# Side-chain swaps in a nanobody against PTS sugar transporter subunit IIA

A loop phenylalanine, with histidines and leucines nearby, marks the site studied here on PTS sugar transporter subunit IIA from Tetragenococcus halophilus. Every structure and outcome below is computed, and none rests on a binding measurement.

Target: MFKSITRKELNDNKTKNTTIPLYPLAKGKLKDIEEVDDSVYSNKTLGDGFAVTPFEGNVYSPVDGKIVSLFPTKHAIGIQDENKIEYLIHIGIDTIDLNGHGFHNTVKLNQNVKAGDLLTEIDLNYILTKKKTTDILFITLSPNLIESLDLIDDKKVGLNELIGKIILK

Starting nanobody: EVQLVESGGGLVQTGGSLRLSCTASGSIFSFVSMGWYRQVPGTQYELVAGILIGGSTRYEDSVKGRFTISRDNAKNTLYLQMNSLKPEDTGMYYCAGFDLDVEAFSWGQGTQVTVSS

This is the structural model for those sequences.
């Protein structure tokens, strides 16, 4: 992923294609998906996306949508938006091995969410104590519908700010 | 590892129908994407139809309106209903999906579909 845009360009919504604004997963360090230390994700095997290395354990939805999957191990959450784009939020790498410990979902299957809504609370210290990474991945599962995923080049992100956009085909 | 086994292929005349089934050896709940791929010998695999964990579907343009993919997690089965078959639909059809629990694709061995003139 080599597309970067400034915050001014991001807010300057000049494209005629449908766009979907993206908001932060968490307070933390924003990373392109290629920077994730797991080749399944960094090679975009599941699709384009981004990650956040979180400073805090609260995880938020980057998009408006409906919860369509909650894994029983609580490390992954699926969201579908009004355009039928599906997204996967994957918390950490190899964190399925924790069997749900350290994850506290605050949403239910079929619940509607808006960008910025809390999805789950994670115990960062517990995850790190178990020698797992804490990167939170946001992956678009619908590559056939997506023209591009554009992120700001500023690596430190807070909450309630645009960090990118998806342009639909 | 969940194994995928296709069935329902065969020989059919132009205009006919077939229903392919893909039965998993275990739960498909963790499959974030599943699909039917086809290969004509000497070519790359092409996605014919896909379905995501939340139910969103995708179709290759040449099969839209004729093929329908569906997924039944309770039966651990993926289906492809193939109507109005054409000779161009002839090929080996594979069921495949990405299992998030093991972070890997699973592929079936394929089922032959042959559409005669």
């Amino acid at each position: 992923m080599f597309k970067s845009i400034t915050r001014k360009e991001l807010n300057d919504n000049k494209t005629k294609n449908t766009t979907i604004p993206l908001y932060p997963l968490a307070k933390g360090k924003l990373k392109d998906i290629e920077e994730v230390d797991d080749s399944v994700y960094s090679n975009k095997t599941l699709g384009d996306g981004f990650a956040v290395t979180p400073f805090e354990g609260n995880v938020y939805s980057p998009v408006d949508g409906k919860i369509v999957s909650l894994f029983p191990t609580k490390h992954a959450i699926g969201i579908q938006d009004e355009n039928k784009i599906e997204y996967l939020i994957h918390i950490g790498i190899d964190t399925i091995d924790l069997n749900g410990h350290g994850f506290h979902n605050t949403v239910k299957l079929n619940q509607n969410v808006k960008a910025g809504d809390l999805l789950t609370e994670i115990d960062l210290n517990y995850i790190l104590t178990k020698k797992k990474t804490t990167d939170i991945l946001f992956i678009t599962l619908s590559p056939n519908l997506i023209e591009s995923l554009d992120l700001i080049d500023d690596k430190k992100v807070g909450l309630n700010e645009l960090i990118g956009k998806i342009i639909l085909k | 590892e969940v194994q995928l086994v296709e069935s329902g292929g065969g020989l059919v005349q132009t205009g006919g129908s077939l229903r392919l089934s893909c039965t998993a050896s275990g739960s498909i709940f963790s499959f974030v994407s599943m699909g039917w791929y086809r290969q004509v010998p000497g070519t790359q695999y092409e996605l014919v139809a896909g379905i995501l964990i939340g139910g969103s579907t995708r179709y290759e343009d040449s099969v839209k309106g004729r093929f329908t993919i569906s997924r039944d997690n309770a039966k651990n089965t993926l289906y492809l209903q193939m109507n109005s078959l054409k000779p161009e639909d002839t090929g080996m059809y594979y069921c495949a999906g990405f299992d998030l629990d093991v972070e890997a694709f699973s592929w079936g061995q394929g089922t032959q579909v042959t559409v005669s003139s």

Numbering is sequential along each chain and follows no antibody scheme. Swapped residues always belong to the binder.

At the start, binder F29 (CDR1), I53 (CDR2) and L100 (CDR3) surround that phenylalanine, target F71. Binder G54, G55 and S56 hydrogen-bond to target E86, while binder F98 rests on target V40, T45 and L46. Each design is made from the baseline, the best design so far, and compared with it.

## F98→L + D101→V

F98→L + D101→V gives a far poorer predicted binder. In the baseline, these CDR3 residues meet the target's V40/T45/L46 patch and I96, respectively. The variant cannot be placed reliably. Leucine may cover the patch less well than an aromatic ring, but the lost charge could also matter.

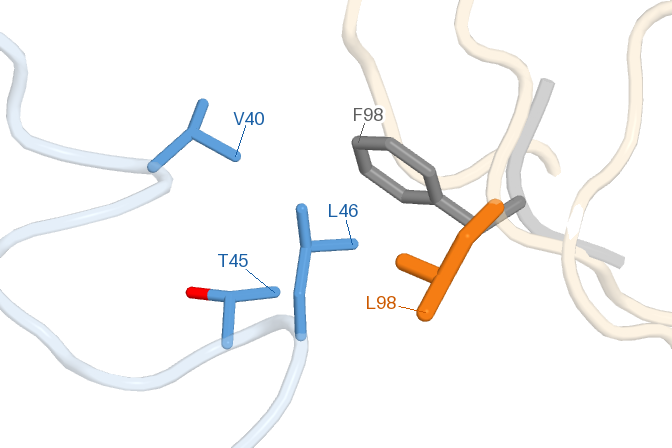
F98→L beside target V40, T45 and L46, with the old side chain gray, the new one orange and target residues blue. In every panel, a dashed line is a polar contact in that particular model; a bond that most other predictions lack is treated as absent in the text.

## V32→L + E103→D

With V32→L + E103→D, the nanobody is a much poorer predicted binder. V32 in CDR1 originally grazes target L46, F71 and L141, and E103 in CDR3 hydrogen-bonds to target Y41 near the acidic D38 and D94. No dependable pose emerges. Leucine may crowd the interface, or aspartate may fall short of Y41 while keeping the repulsive charge.

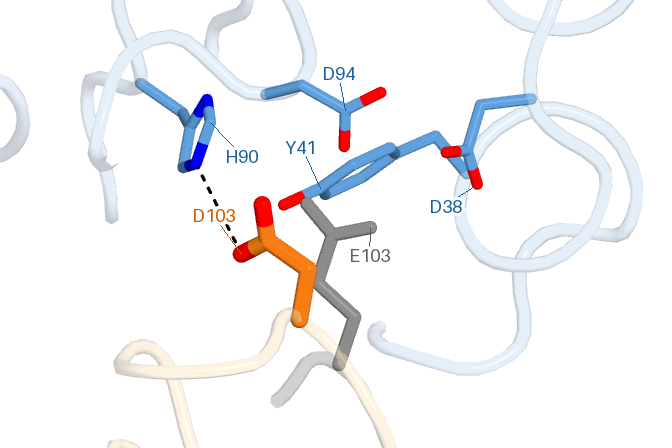
E103→D among target D38, Y41, H90 and D94.

## R58→H + F98→V

A far poorer predicted binder results from R58→H + F98→V. The swaps shorten CDR2's R58, which lies against target N144, and remove the ring over target V40, T45 and L46. The new contacts are uncertain, though valine is plausibly too small to span that patch.

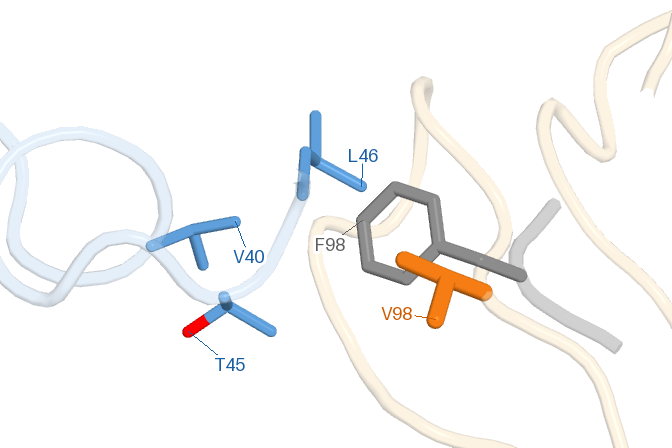
F98→V beside target V40, T45 and L46.

## S30→T + F98→I

S30→T + F98→I also makes a much poorer predicted binder. S30 in CDR1 only brushes target F71, whereas F98 sits firmly against the target. The variant has no trustworthy placement. Suspicion falls on replacing the ring with an aliphatic side chain, although no design tests that alone.

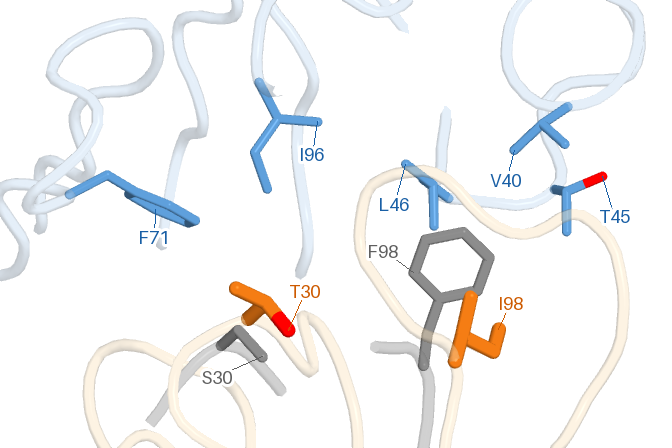
S30→T + F98→I with target V40, T45, L46, F71 and I96.

## I53→T + G54→R

The design carrying I53→T + G54→R is a far poorer predicted binder. In the baseline's CDR2, I53 leans on target S69 and F71, and the G54 backbone bonds to target E86. The new pose is unresolved. Threonine offers less nonpolar surface, and arginine may distort a turn suited to glycine.

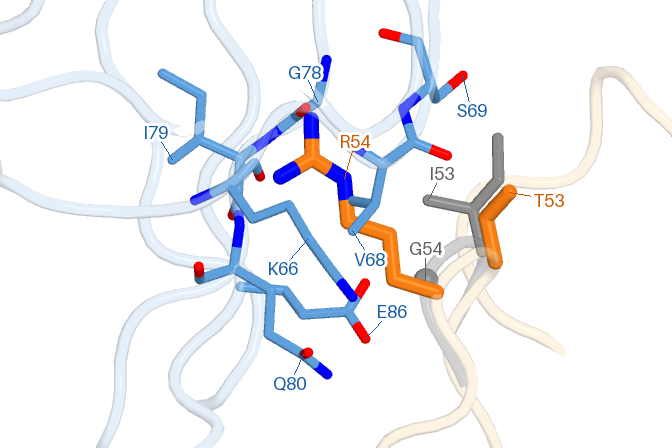
I53→T + G54→R laid onto the baseline's pose, near target V68, S69, Q80 and E86.

## S33→R + R58→F

S33→R + R58→F yields a better predicted binder and becomes the baseline. S33 in CDR1 has no lasting contact, but the longer arginine hydrogen-bonds to the backbone of target T45. F58 keeps the contact with target N144, and binder L52 gains one with target S142. Arginine's reach plausibly helps, though the two swaps cannot be separated.

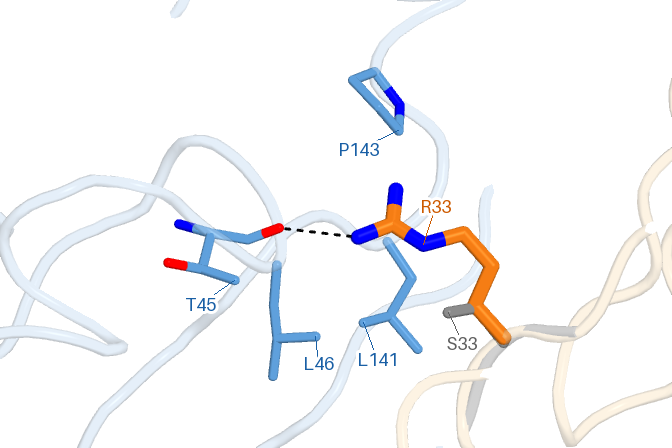
S33→R with target T45, L46, L141 and P143.

## L52→F + L100→V

Against this new baseline, L52→F + L100→V is a much poorer predicted binder. L52 in CDR2 touches target E86, L141 and S142, while L100 meets target F71, L88 and H90. The variant finds no convincing pose. A ring may be too bulky at 52, but valine's part is unknown.

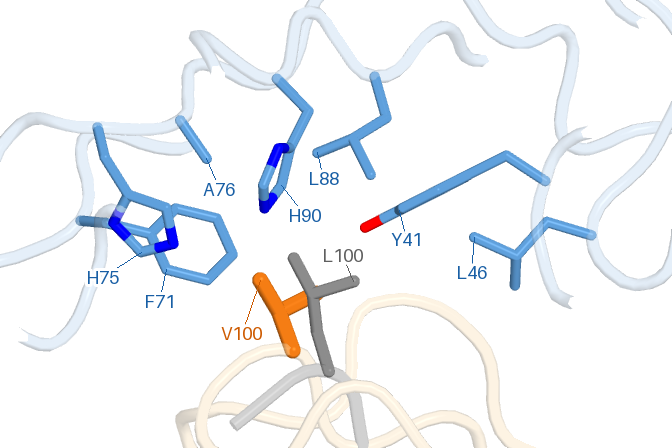
L100→V near target F71, H75, L88 and H90.

## R33→I + F58→L + L100→V

R33→I + F58→L + L100→V produces a far poorer predicted binder. Isoleucine cannot make arginine's bond to target T45 and only skims target L46. L58 meets target S142 instead of N144, and V100 keeps target F71 but gives up L88 and H90. Binder F29 also leaves target F71, so several losses could contribute.

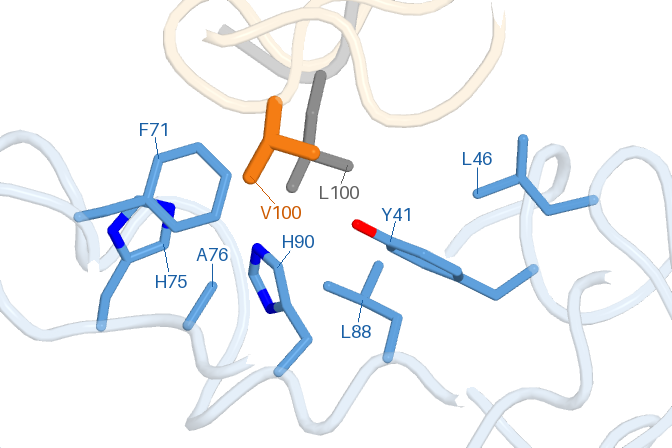
L100→V with target Y41, L46, F71, L88 and H90.

## G55→S + F98→L

The pair G55→S + F98→L leaves a much poorer predicted binder. It alters a CDR2 glycine whose backbone bonds to target E86 and again takes the ring off target V40, T45 and L46. The model is too uncertain to show new contacts, but the outcome matches the earlier F98 swaps.

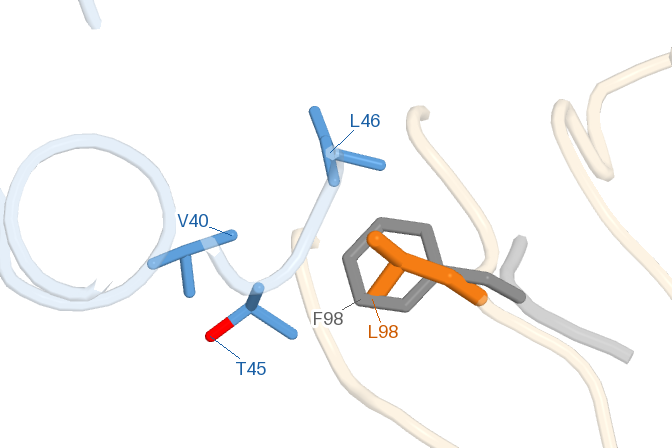
F98→L against target V40, T45 and L46.

## G55→D + F58→L + L100→F

G55→D + F58→L + L100→F is a far poorer predicted binder. D55 keeps the backbone bond to target E86 but brings a like charge toward it. L58 trades target N144 for S142 and L145. F100 adds target H75 and A76 to leucine's contacts, yet binder F29 loses target F71 and P72, and binder V32 loses target L46. The larger ring may gain its contacts at CDR1's expense.

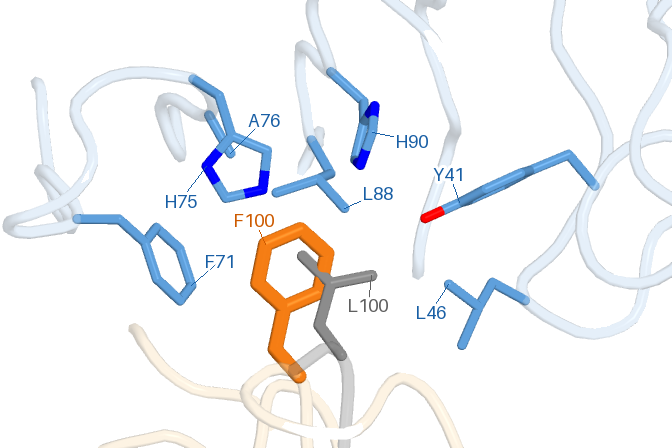
L100→F among target F71, H75, A76, L88 and H90.

## F98→W + L100→I

Combining F98→W + L100→I gives a much poorer predicted binder. W98 retains target L46 but not V40 or T45, which suggests that aromatic character alone is insufficient. I100 keeps target F71 and exchanges L88 and H90 for H75. CDR1 again loses its packing, despite new contacts elsewhere with target P143 and N144.

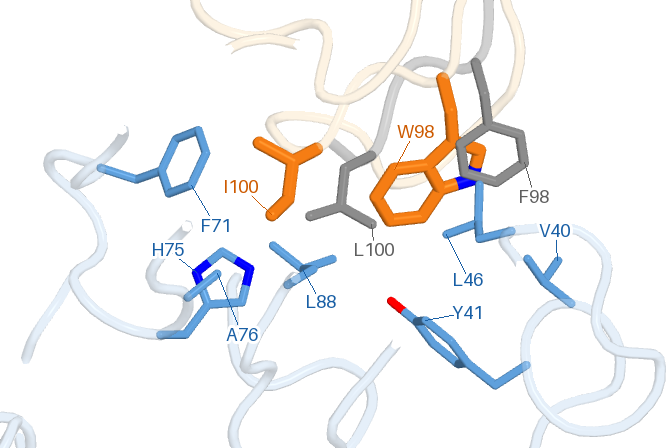
F98→W + L100→I with target V40, L46, F71, H75 and L88.

## F29→L + L52→A

F29→L + L52→A makes a better predicted binder, and both swaps are carried forward. L29 abandons the contacts with target F71 and P72, while A52 still touches target E86 and L141, though not S142. Binder V32 now meets target F71, and binder R33 lies against target L46 and bonds to its backbone. A smaller residue at 52 may let the surfaces settle closer, offsetting losses that include binder E103's bond to target Y41.

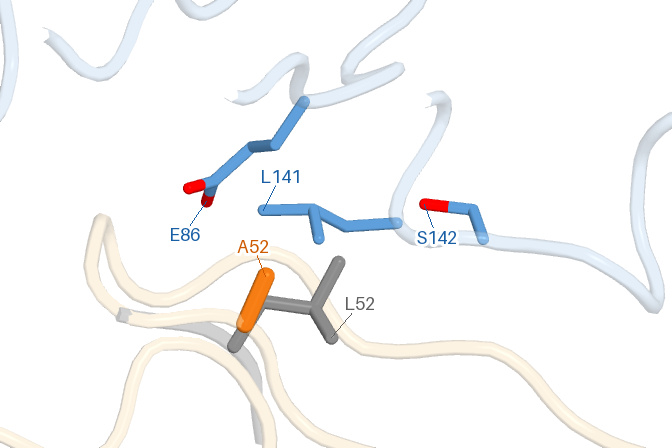
L52→A beside target E86, L141 and S142.

## D101→E + F105→H

A far poorer predicted binder comes from D101→E + F105→H, both in CDR3. E101 reaches target I96, which aspartate hardly touches. However, H105 keeps only T45 of the target T45/L46 pair that phenylalanine covers, and binder F98 loses target Y41. The more polar histidine may suit this largely nonpolar patch poorly.

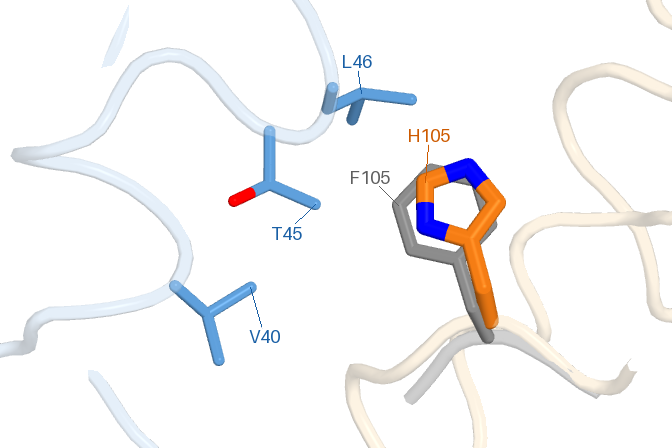
F105→H near target V40, T45 and L46.

## R33→L + A52→L

R33→L + A52→L is a poorer predicted binder. In the baseline, R33 bonds to the backbone of target T45, L46 and L141, whereas L33 makes no persistent contact. L52 regains target S142, but the pose shifts, parting binder V32, L47 and F58 from target L88, P143 and L141, respectively. Both the lost bonds and the restored bulk may contribute.

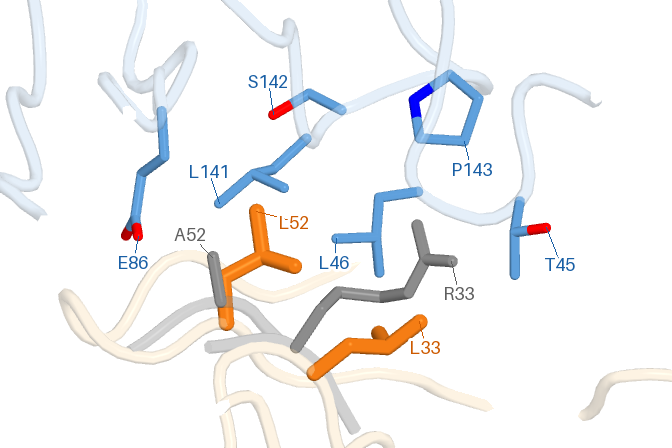
R33→L + A52→L with target T45, L46, E86, L141 and S142.

## L29→S + L100→V + D101→Y

With L29→S + L100→V + D101→Y, the design is a better predicted binder and becomes the baseline. Position 29 makes no stable contact before or after. V100 stays on target F71 and replaces packing against target H75 with a bond from its own backbone. Y101 spreads over target F71, T73 and I96, where aspartate only grazes I96. Binder E103 gains a bond to the backbone of target D94, while binder V32 leaves target L46 and F71.

Valine at 100 also appears in two much poorer designs, so its companions evidently matter. Here tyrosine may supply packing that the smaller residue gives up.

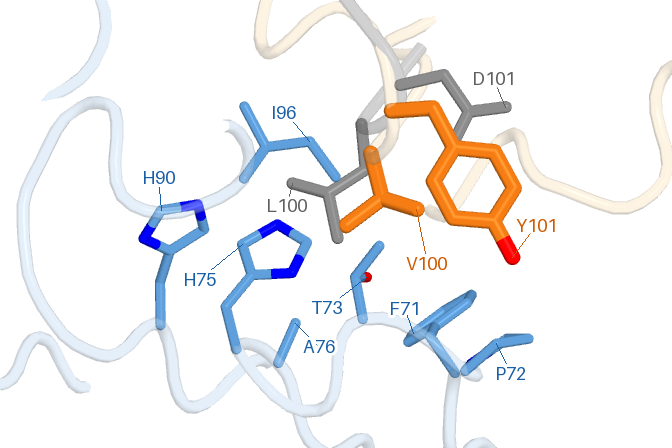
L100→V + D101→Y with target F71, T73, H75 and I96.

## F29→S + S33→R + L52→A + R58→F + L100→V + D101→Y

These accumulated swaps define the best design overall, a far better predicted binder than the start, with a confidently modelled interface.

Final nanobody: EVQLVESGGGLVQTGGSLRLSCTASGSISSFVRMGWYRQVPGTQYELVAGIAIGGSTFYEDSVKGRFTISRDNAKNTLYLQMNSLKPEDTGMYYCAGFDVYVEAFSWGQGTQVTVSS

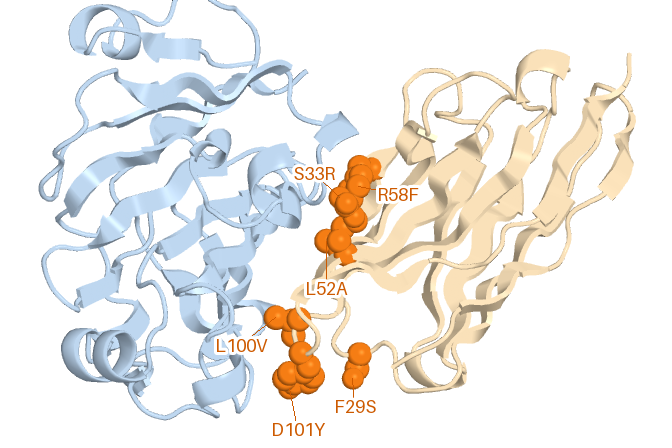
The final complex, with the target pale blue, the binder pale orange and side chains that differ from the start as orange spheres.

Because swaps always come in groups, preferences at single positions are inferences. The predictions favor phenylalanines at binder 98 and 105 over the target patch of V40, Y41, T45 and L46, with arginine at binder 33 reaching the target backbone. Around target F71, they favor binder I53 and a compact V100 paired with an aromatic Y101. In CDR2, they favor a small residue at 52, the G54/G55/S56 turn bonded to target E86, and phenylalanine at 58 along target L141 to L145.

The predictions disfavor designs with aliphatic residues or tryptophan at binder 98, aliphatic residues at 33, a ring at 52 or 100, histidine at 105, or side chains in place of G54 and G55.